# Fitting an antibody to the helices of a PIN domain

How does an antibody grip a surface that is partly greasy and partly charged? On this bacterial PIN domain-containing protein, the site is largely helical and mixes alanine, leucine and phenylalanine with acidic, basic and amide side chains. A binder must cover the nonpolar patches without stranding polar groups that lose their water.

All structures and binding outcomes here are computational estimates, and none has been measured.

Target sequence: MIVPGRFVLDTNVIVSGVLQPESAPRRAMLEAQQRGQLLASQDTLDELQNVLSRSRFDRLASAAKRAQLFDEYLANVELILVVSPIRACRDPRDDKFLALAYDGRADALITGDDDLLALHPFHGIAILSPTDYLEKP

Starting antibody variable domains: VH: EVKLEESGGGLVQPGGSMKLSCAASGFAFFYHQMDWVRQSPEKGLEWVAEIQNKPKNYATNYAESVKGRFTISRDDSRSVVYLQMNNLKPEDTGIYYCTGAALAYWGQGTTLTVSS VL: DIVLTQSPASLAVSLGQRATISCRASESITEDGAIYLNWFQQKAGQPPKFLIYAASLLESGVPARFSGSGSGTDFSLIIHPVEEDDTAVYFCQQEYSSRYTFGGGTKLEIK

Predicted complex (target, then binder):
């Protein structure tokens, strides 16, 4: 019996995952999609689009390609209406990922951010690096 | 499937006005810049106008040949882009393409003919 | 505005041969390792379609017989071997400036 998982990726994992085909974030993103459902909220999508639109990524992919990659990501996520007032992060801008994971009933949050990783486990939600996620299915 | 469907083209006399519409579906319209590009045998492909998304305050930009005569706008609730064209000239004749996401997505175009 | 000059305006190539299309920009469209030159393919009765971005990176689904190169002001699109499906007009386009401009186009015919 296979129970599909529910997963949140932070913005940097998604950006690396869509722009760097041979990276650990890419492999983690593909594995999470294989095993279950990626989650997003309005706030996390707004941050993702803002980051992907930055000119520093022009050398990796054109603006048009990054826009297409955003649309492909959006087409494959389940949108969650976040209502829980989570305040746990040192940087409050990162609380959105915890709130999404909580309200979305995520099994794991995949992030390279040490401040988020230090909160593992969070209300039964695993907080794992891409490398640790790939090692512990 | 991405769809950009232009409408509103046709025949208009010089000095006249026309408004083009573009209905968008199948992609995250809210998050992307939208552009109009036109094509004629004489001038080839010519970018006409851009409108940015809401986070960038719907900032607009225009080709010099249309500045002051054309106005691009968008309605995010309906996923529609508009091009208001005033004081039309014969050199504005062409196929007008709605494009999105920095020219990633293209419609089939609508033809504008400016002639007596 | 940045002017893109394509050459030749038209090109007739035998099946299986090499087609080379040049695009020259009026000023550099390369900055900090990023190259802001794209190529579009337009078949009769269709809108333009993305072919190559960043001078040399193929759009998804584009066959490997298409290749692009160049930096600064001088760019090339190469099709080798040319196939019948390649009959189209090819345009370079720059996005260094938000005021996009296109080359004049190169019509490729298979003879």
């Amino acid at each position: 019996m296979i129970v599909p998982g529910r997963f949140v990726l932070d913005t940097n994992v998604i950006v690396s995952g869509v722009l760097q085909p041979e990276s650990a974030p890419r492999r983690a993103m593909l594995e999470a999609q294989q095993r279950g459902q990626l989650l997003a909220s309005q706030d996390t999508l707004d941050e993702l689009q803002n980051v992907l639109s930055r000119s520093r990524f022009d050398r990796l992919a054109s603006a048009a390609k990054r826009a297409q990659l955003f649309d492909e990501y959006l087409a494959n996520v389940e949108l969650i209406l976040v209502v829980s007032p989570i305040r746990a992060c040192r940087d409050p801008r990162d609380d959105k990922f915890l709130a999404l994971a909580y309200d979305g009933r995520a099994d794991a949050l995949i992030t390279g951010d040490d401040d988020l990783l230090a909160l593992h486990p969070f209300h039964g939600i695993a907080i794992l690096s891409p490398t640790d996620y790939l090692e512990k299915p | 499937e991405v769809k950009l469907e232009e409408s509103g083209g046709g025949l208009v006399q010089p000095g006249g006005s026309m408004k083009l519409s573009c209905a968008a579906s199948g992609f995250a319209f809210f998050y992307h810049q939208m552009d109009w590009v036109r094509q004629s045998p004489e001038k080839g492909l010519e970018w006409v106008a851009e409108i940015q998304n809401k986070p960038k305050n719907y900032a607009t930009n225009y080709a010099e040949s249309v500045k002051g005569r054309f106005t691009i706008s968008r309605d995010d609730s309906r996923s529609v882009v508009y091009l208001q064209m005033n004081n039309l000239k014969p050199e504005d004749t062409g196929i007008y393409y709605c494009t999105g996401a920095a020219l990633a997505y293209w419609g089939q175009g609508t033809t504008l003919t400016v002639s007596s | 505005d940045i002017v893109l000059t394509q050459s030749p305006a038209s090109l007739a190539v035998s099946l299986g041969q090499r087609a080379t299309i040049s695009c020259r920009a009026s000023e550099s469209i390369t900055e900090d390792g990023a190259i802001y030159l794209n190529w579009f393919q337009q078949k009769a009765g269709q809108p333009p379609k993305f072919l190559i971005y960043a001078a040399s990176l193929l759009e998804s689904g584009v066959p490997a017989r298409f290749s692009g190169s160049g930096s600064g002001t001088d760019f090339s699109l190469i099709i080798h071997p040319v196939e019948e499906d390649d009959t189209a007009v090819y345009f370079c386009q720059q996005e260094y400036s938000s005021r996009y401009t296109f080359g004049g186009g190169t019509k490729l015919e298979i003879k």

Numbering runs sequentially along each chain, not by an antibody scheme. Residues marked heavy or light are the antibody's; all others are the target's. Each variant is built on and compared with the incumbent, the best design so far.

## Heavy-chain loops near Asp71

What happens with heavy F27Y and light E95V together? The modelled interface deteriorates sharply. Heavy Tyr27 only grazes Asp71, as phenylalanine did, while light Val95 gives up the glutamate's faint contact with Ser62 and Ala63. Heavy Ala28 and heavy Tyr31 lose hydrogen bonds to Asp71 and Asp46, and new contacts elsewhere apparently fail to compensate. Neither mutation can be blamed alone.

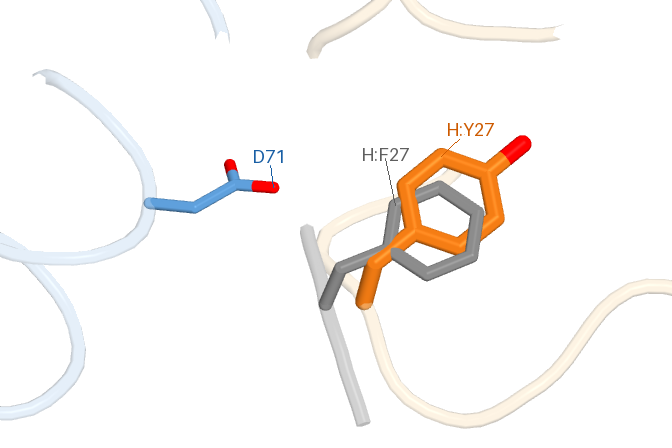
Heavy F27Y beside Asp71, with the old side chain gray, the new one orange and target residues blue. Each close-up shows one of several predicted models, with close polar atoms joined by dashes; the text goes by what most predictions agree on, which may be fewer bonds.

How does heavy H32F fare? It is computed to be strongly unfavorable, and the antibody can no longer be placed reliably. Heavy His32, in CDR-H1, lies against Ala67 and Asp71 and hydrogen-bonds to the latter. Phenylalanine offers a ring but no donor, probably leaving the carboxylate covered and unpaired.

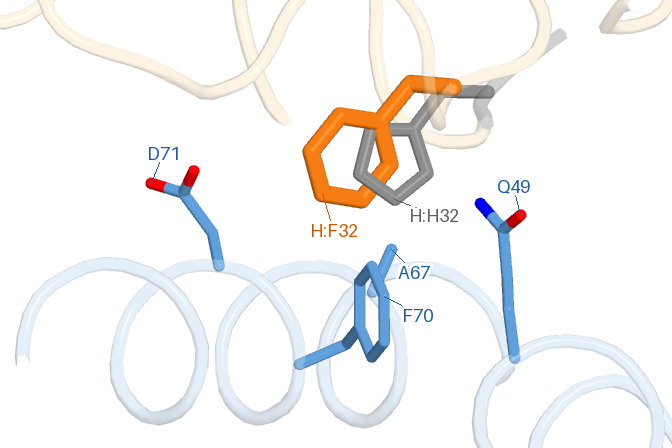
Heavy H32F with Gln49, Ala67, Phe70 and Asp71.

What about heavy A102L/Y105R in CDR-H3? The pair underperforms badly in silico, yielding no trustworthy complex. Heavy Ala102 sits against Ala63 and Ala64, and heavy Tyr105 rests on Gln68 and Asp71, hydrogen-bonding to the aspartate. Arginine could in principle pair with that acid, but crowding by leucine or loss of the ring may prevail.

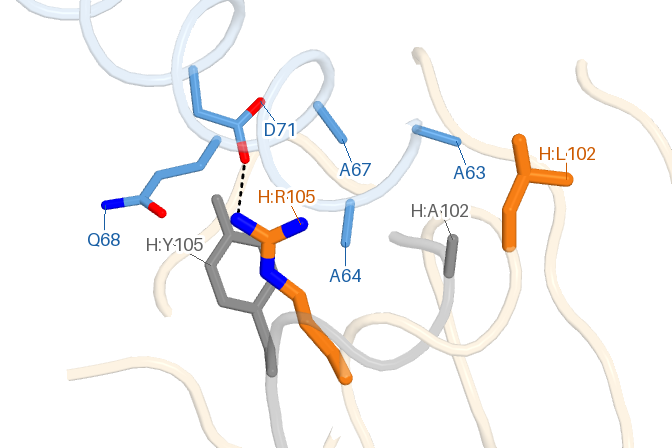
Heavy A102L/Y105R with Ala63, Ala64, Ala67, Gln68 and Asp71.

## The light chain at Asp58

What does light Y36H do in CDR-L1? It is predicted to be very harmful. Tyrosine both leans on Asp58 and hydrogen-bonds to it, whereas histidine keeps only the packing, perhaps because it is too short to place its donor. The bond from light Ser60 to Lys65 also disappears.

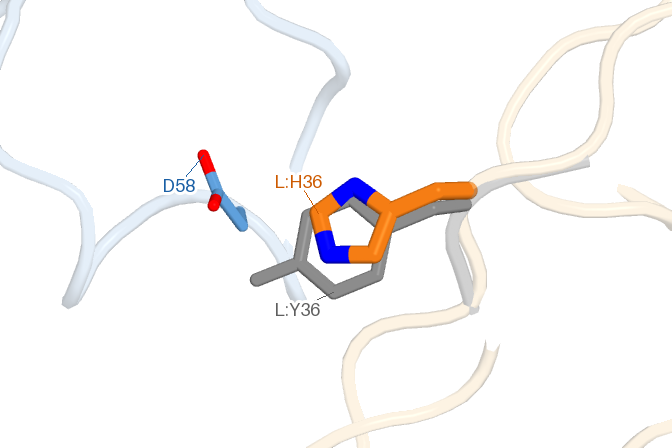
Light Y36H next to Asp58.

And light Y36I? Again the modelled interface deteriorates severely. Isoleucine touches Asp58 but cannot hydrogen-bond to it. Other contacts rearrange, and light Glu95 ends up near Asp58, putting like charges together. Both replacements suggest that this acid needs a well-placed donor as well as cover.

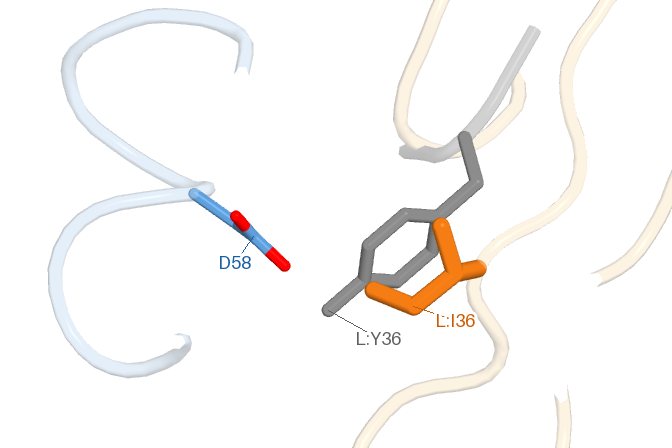
Light Y36I next to Asp58.

## Across both chains, from rim to center

How does the site respond to heavy K56V in CDR-H2? The mutation is predicted to be harmless but no help, so it is not kept. Lysine merely brushes Ser53, and valine makes no lasting contact. The bond from light Ser60 to Lys65 goes here too, suggesting that it is dispensable.

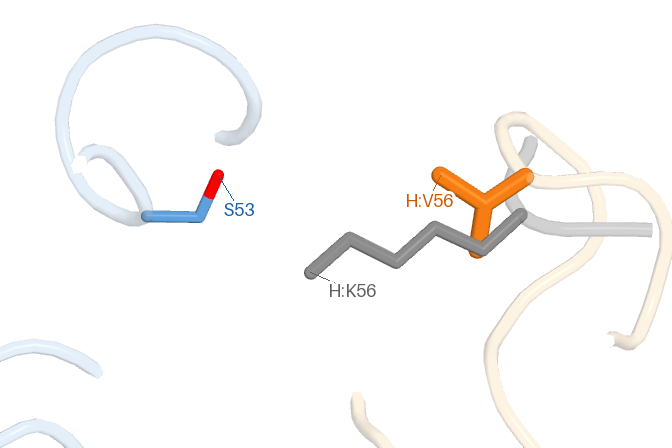
Heavy K56V near Ser53.

What follows from heavy Y31V with light Y36F? The combination is computed to be highly unfavorable, and its docking is uncertain. Heavy Tyr31 spreads over Leu45, Asp46, Gln49 and Phe70 and hydrogen-bonds to Gln42 and Asp46, a reach valine lacks. Light Phe36 lacks the hydroxyl that served Asp58. Either loss could matter.

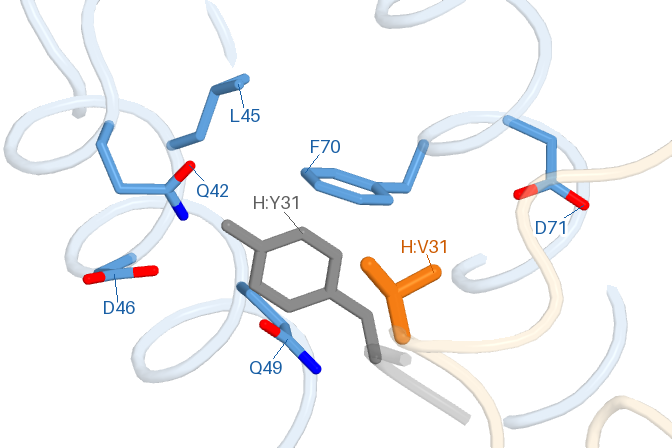
Heavy Y31V with Gln42, Leu45, Asp46, Gln49, Phe70 and Asp71.

What is the effect of heavy A102P with light I35K? This variant falls far behind in silico, with no dependable binding geometry. Light Ile35 has no persistent target contact, whereas heavy Ala102 meets Ala63 and Ala64. Proline might distort CDR-H3 there, though this pair cannot establish that.

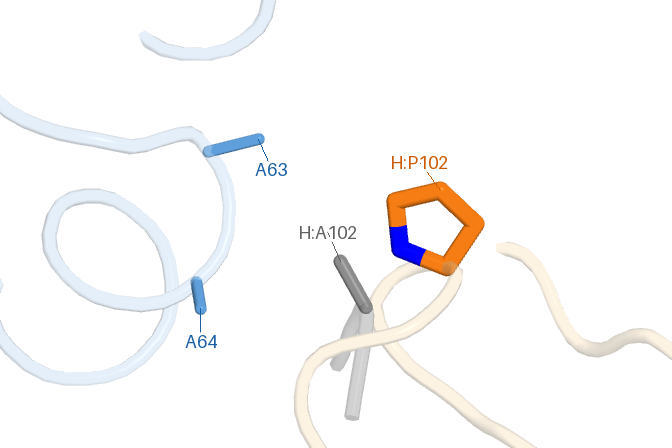
Heavy A102P beside Ala63 and Ala64.

How do heavy Y105T and light Y53S perform together? They are predicted to be very harmful, leaving the complex unresolved. Light Tyr53, a framework residue, covers Ala61, Ser62 and Lys65, while heavy Tyr105 serves Gln68 and Asp71. Both replacements retain a hydroxyl but probably cannot span the same distances.

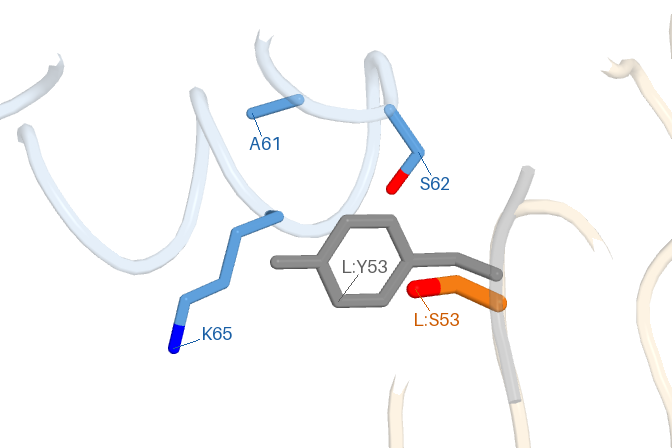
Light Y53S with Ala61, Ser62 and Lys65.

## The helix bearing Phe70

What does heavy A28G bring to CDR-H1? The modelled interface improves, and this variant becomes the incumbent. Glycine gives up alanine's contact with Phe70 but keeps the backbone hydrogen bond to Asp71. Heavy Tyr31 gains Leu74 and loses its bond to Asp46. Removing the methyl may let the loop settle better, although that Leu74 contact also appears in poor variants and cannot explain the gain alone.

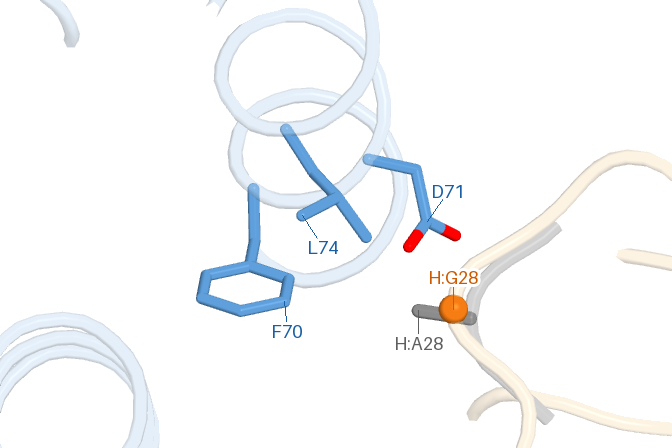
Heavy A28G with Phe70, Asp71 and Leu74.

With heavy Gly28 in place, what comes of heavy N53Q/A104Y? The pair is computed to be unfavorable. Heavy Gln53 skims Gln49 as asparagine did, and heavy Tyr104 meets the same Ala64 and Gln68 as alanine. Light Glu59 gains a salt bridge to Lys65 as light Ser60 lets go, but heavy Tyr105 loses Gln68. The added ring may displace its neighbor.

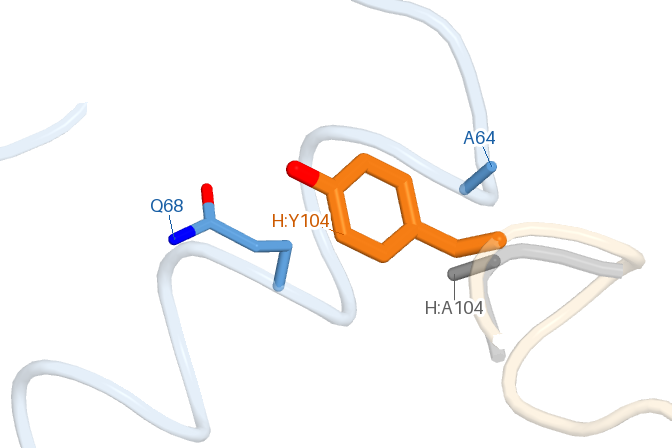
Heavy A104Y against Ala64 and Gln68.

Where does heavy Y31L/A102F lead? It underperforms the incumbent by a wide margin in silico. Heavy Leu31 retains Phe70 and the backbone bond to Gln49, but loses the Gln42 bond and the packing against Leu45, Gln49 and Leu74. Heavy Phe102 finds no partners beyond Ala63 and Ala64. The shrunken footprint is a plausible cause, though the mutations are not separated.

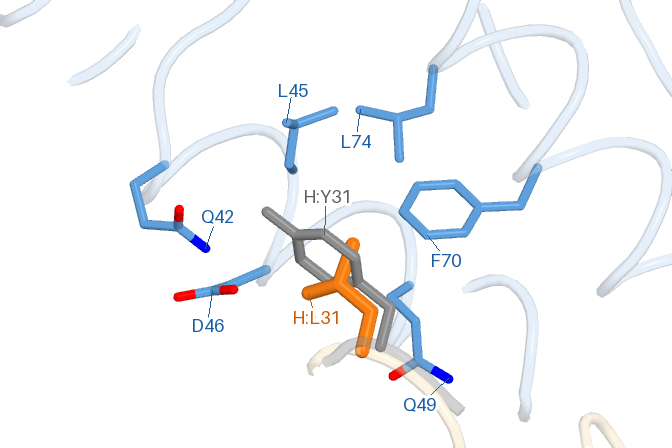
Heavy Y31L with Gln42, Leu45, Asp46, Gln49, Phe70 and Leu74.

How does heavy Y105W behave by itself? The modelled interface deteriorates greatly. Tryptophan stays against Gln68 but loses both packing and hydrogen bonding with Asp71. An aromatic ring thus seems insufficient without tyrosine's shape and hydroxyl position.

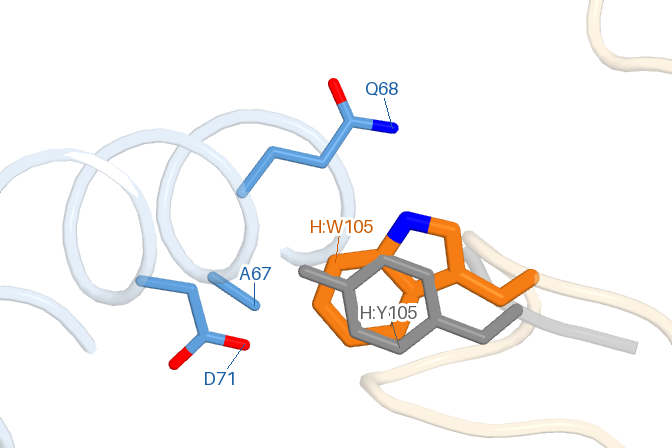
Heavy Y105W with Ala67, Gln68 and Asp71.

## The Gln49 helix and the light-chain side

What results from heavy F30L/N53W? The pair is predicted to be helpful and joins heavy Gly28 in the new incumbent. Heavy Leu30 drops phenylalanine's marginal contacts with Gln42 and Asp46. In CDR-H2, heavy Trp53 lies across Asp46, Gln49 and Asn50, where asparagine hardly reached Gln49, and heavy His32 adds a hydrogen bond to Gln49. A broad indole suits flat amide groups and may account for the gain, but neither mutation is tested alone.

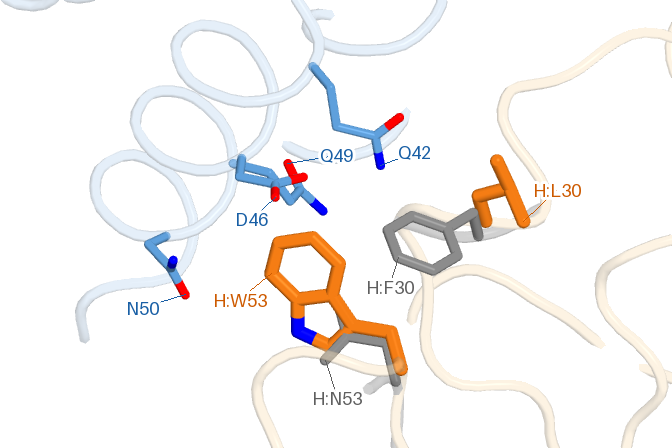
Heavy F30L/N53W with Gln42, Asp46, Gln49 and Asn50.

What happens when heavy Y105L accompanies light D32A? The result is computed to be markedly unfavorable. Heavy Leu105 holds neither Gln68 nor Asp71, and heavy Ala104 also loses Gln68. Light Ala32 forms a backbone hydrogen bond to Arg59, which the incumbent's aspartate scarcely contacts. Damage from removing the tyrosine would fit the tryptophan result, though the light mutation may contribute.

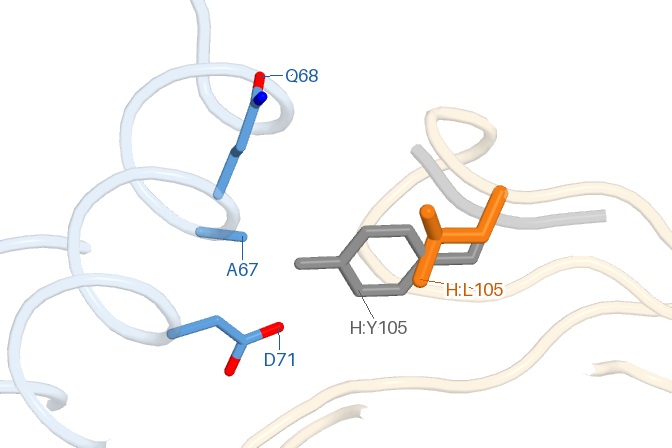
Heavy Y105L with Ala67, Gln68 and Asp71.

What does light I35K do alone? The modelled interface is essentially unchanged, and the incumbent stays. Neither isoleucine nor lysine engages the target consistently. This points toward heavy Pro102 as the trouble in the earlier pairing, although that variant had a different parent.

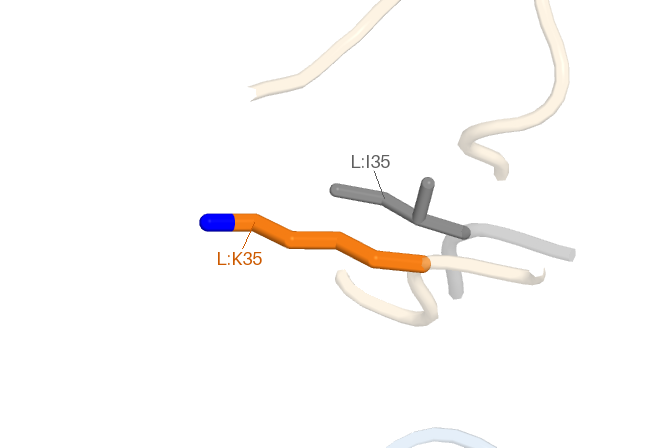
Light I35K, with no target residue near enough to draw.

## What this target wants

The best design carries heavy A28G/F30L/N53W and keeps the original light chain. It outperforms the start in silico, and its interface is predicted with confidence.

Final sequences: VH: EVKLEESGGGLVQPGGSMKLSCAASGFGFLYHQMDWVRQSPEKGLEWVAEIQWKPKNYATNYAESVKGRFTISRDDSRSVVYLQMNNLKPEDTGIYYCTGAALAYWGQGTTLTVSS VL: DIVLTQSPASLAVSLGQRATISCRASESITEDGAIYLNWFQQKAGQPPKFLIYAASLLESGVPARFSGSGSGTDFSLIIHPVEEDDTAVYFCQQEYSSRYTFGGGTKLEIK

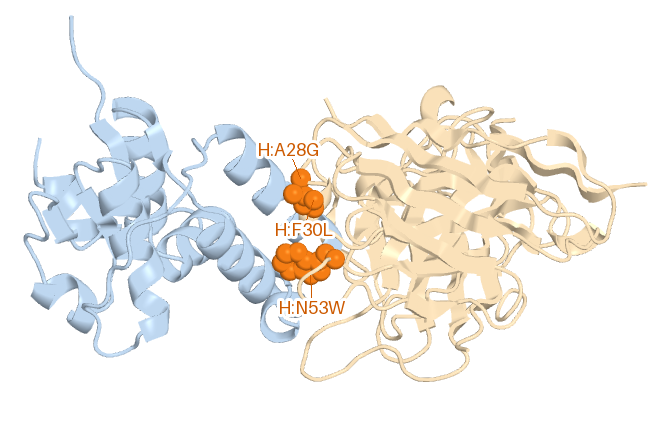
The final complex, with the target pale blue, the antibody pale orange and side chains that differ from the start as orange spheres.

The predictions favor rings that also supply well-placed hydrogen bonds to the target's acids: heavy His32 and heavy Tyr105 at Asp71, and light Tyr36 at Asp58. Single mutations support each of these. They also favor glycine over alanine at heavy 28, whose backbone bonds to Asp71.

On evidence from paired mutations, the models prefer broad aromatics at heavy Tyr31 over Leu45, Phe70 and Leu74, heavy Trp53 (alongside heavy Leu30) over Asp46, Gln49 and Asn50, and light Tyr53 over Ala61 and Ser62. With the same caveat, they prefer small alanines at heavy 102 and 104, facing Ala63, Ala64 and Gln68. Heavy 56 and light 35 tolerate the replacements tried.

The predictions argue against removing or repositioning the donors at Asp58 and Asp71, shrinking the contact tyrosines, and putting bulk or proline where CDR-H3 approaches the target's alanines.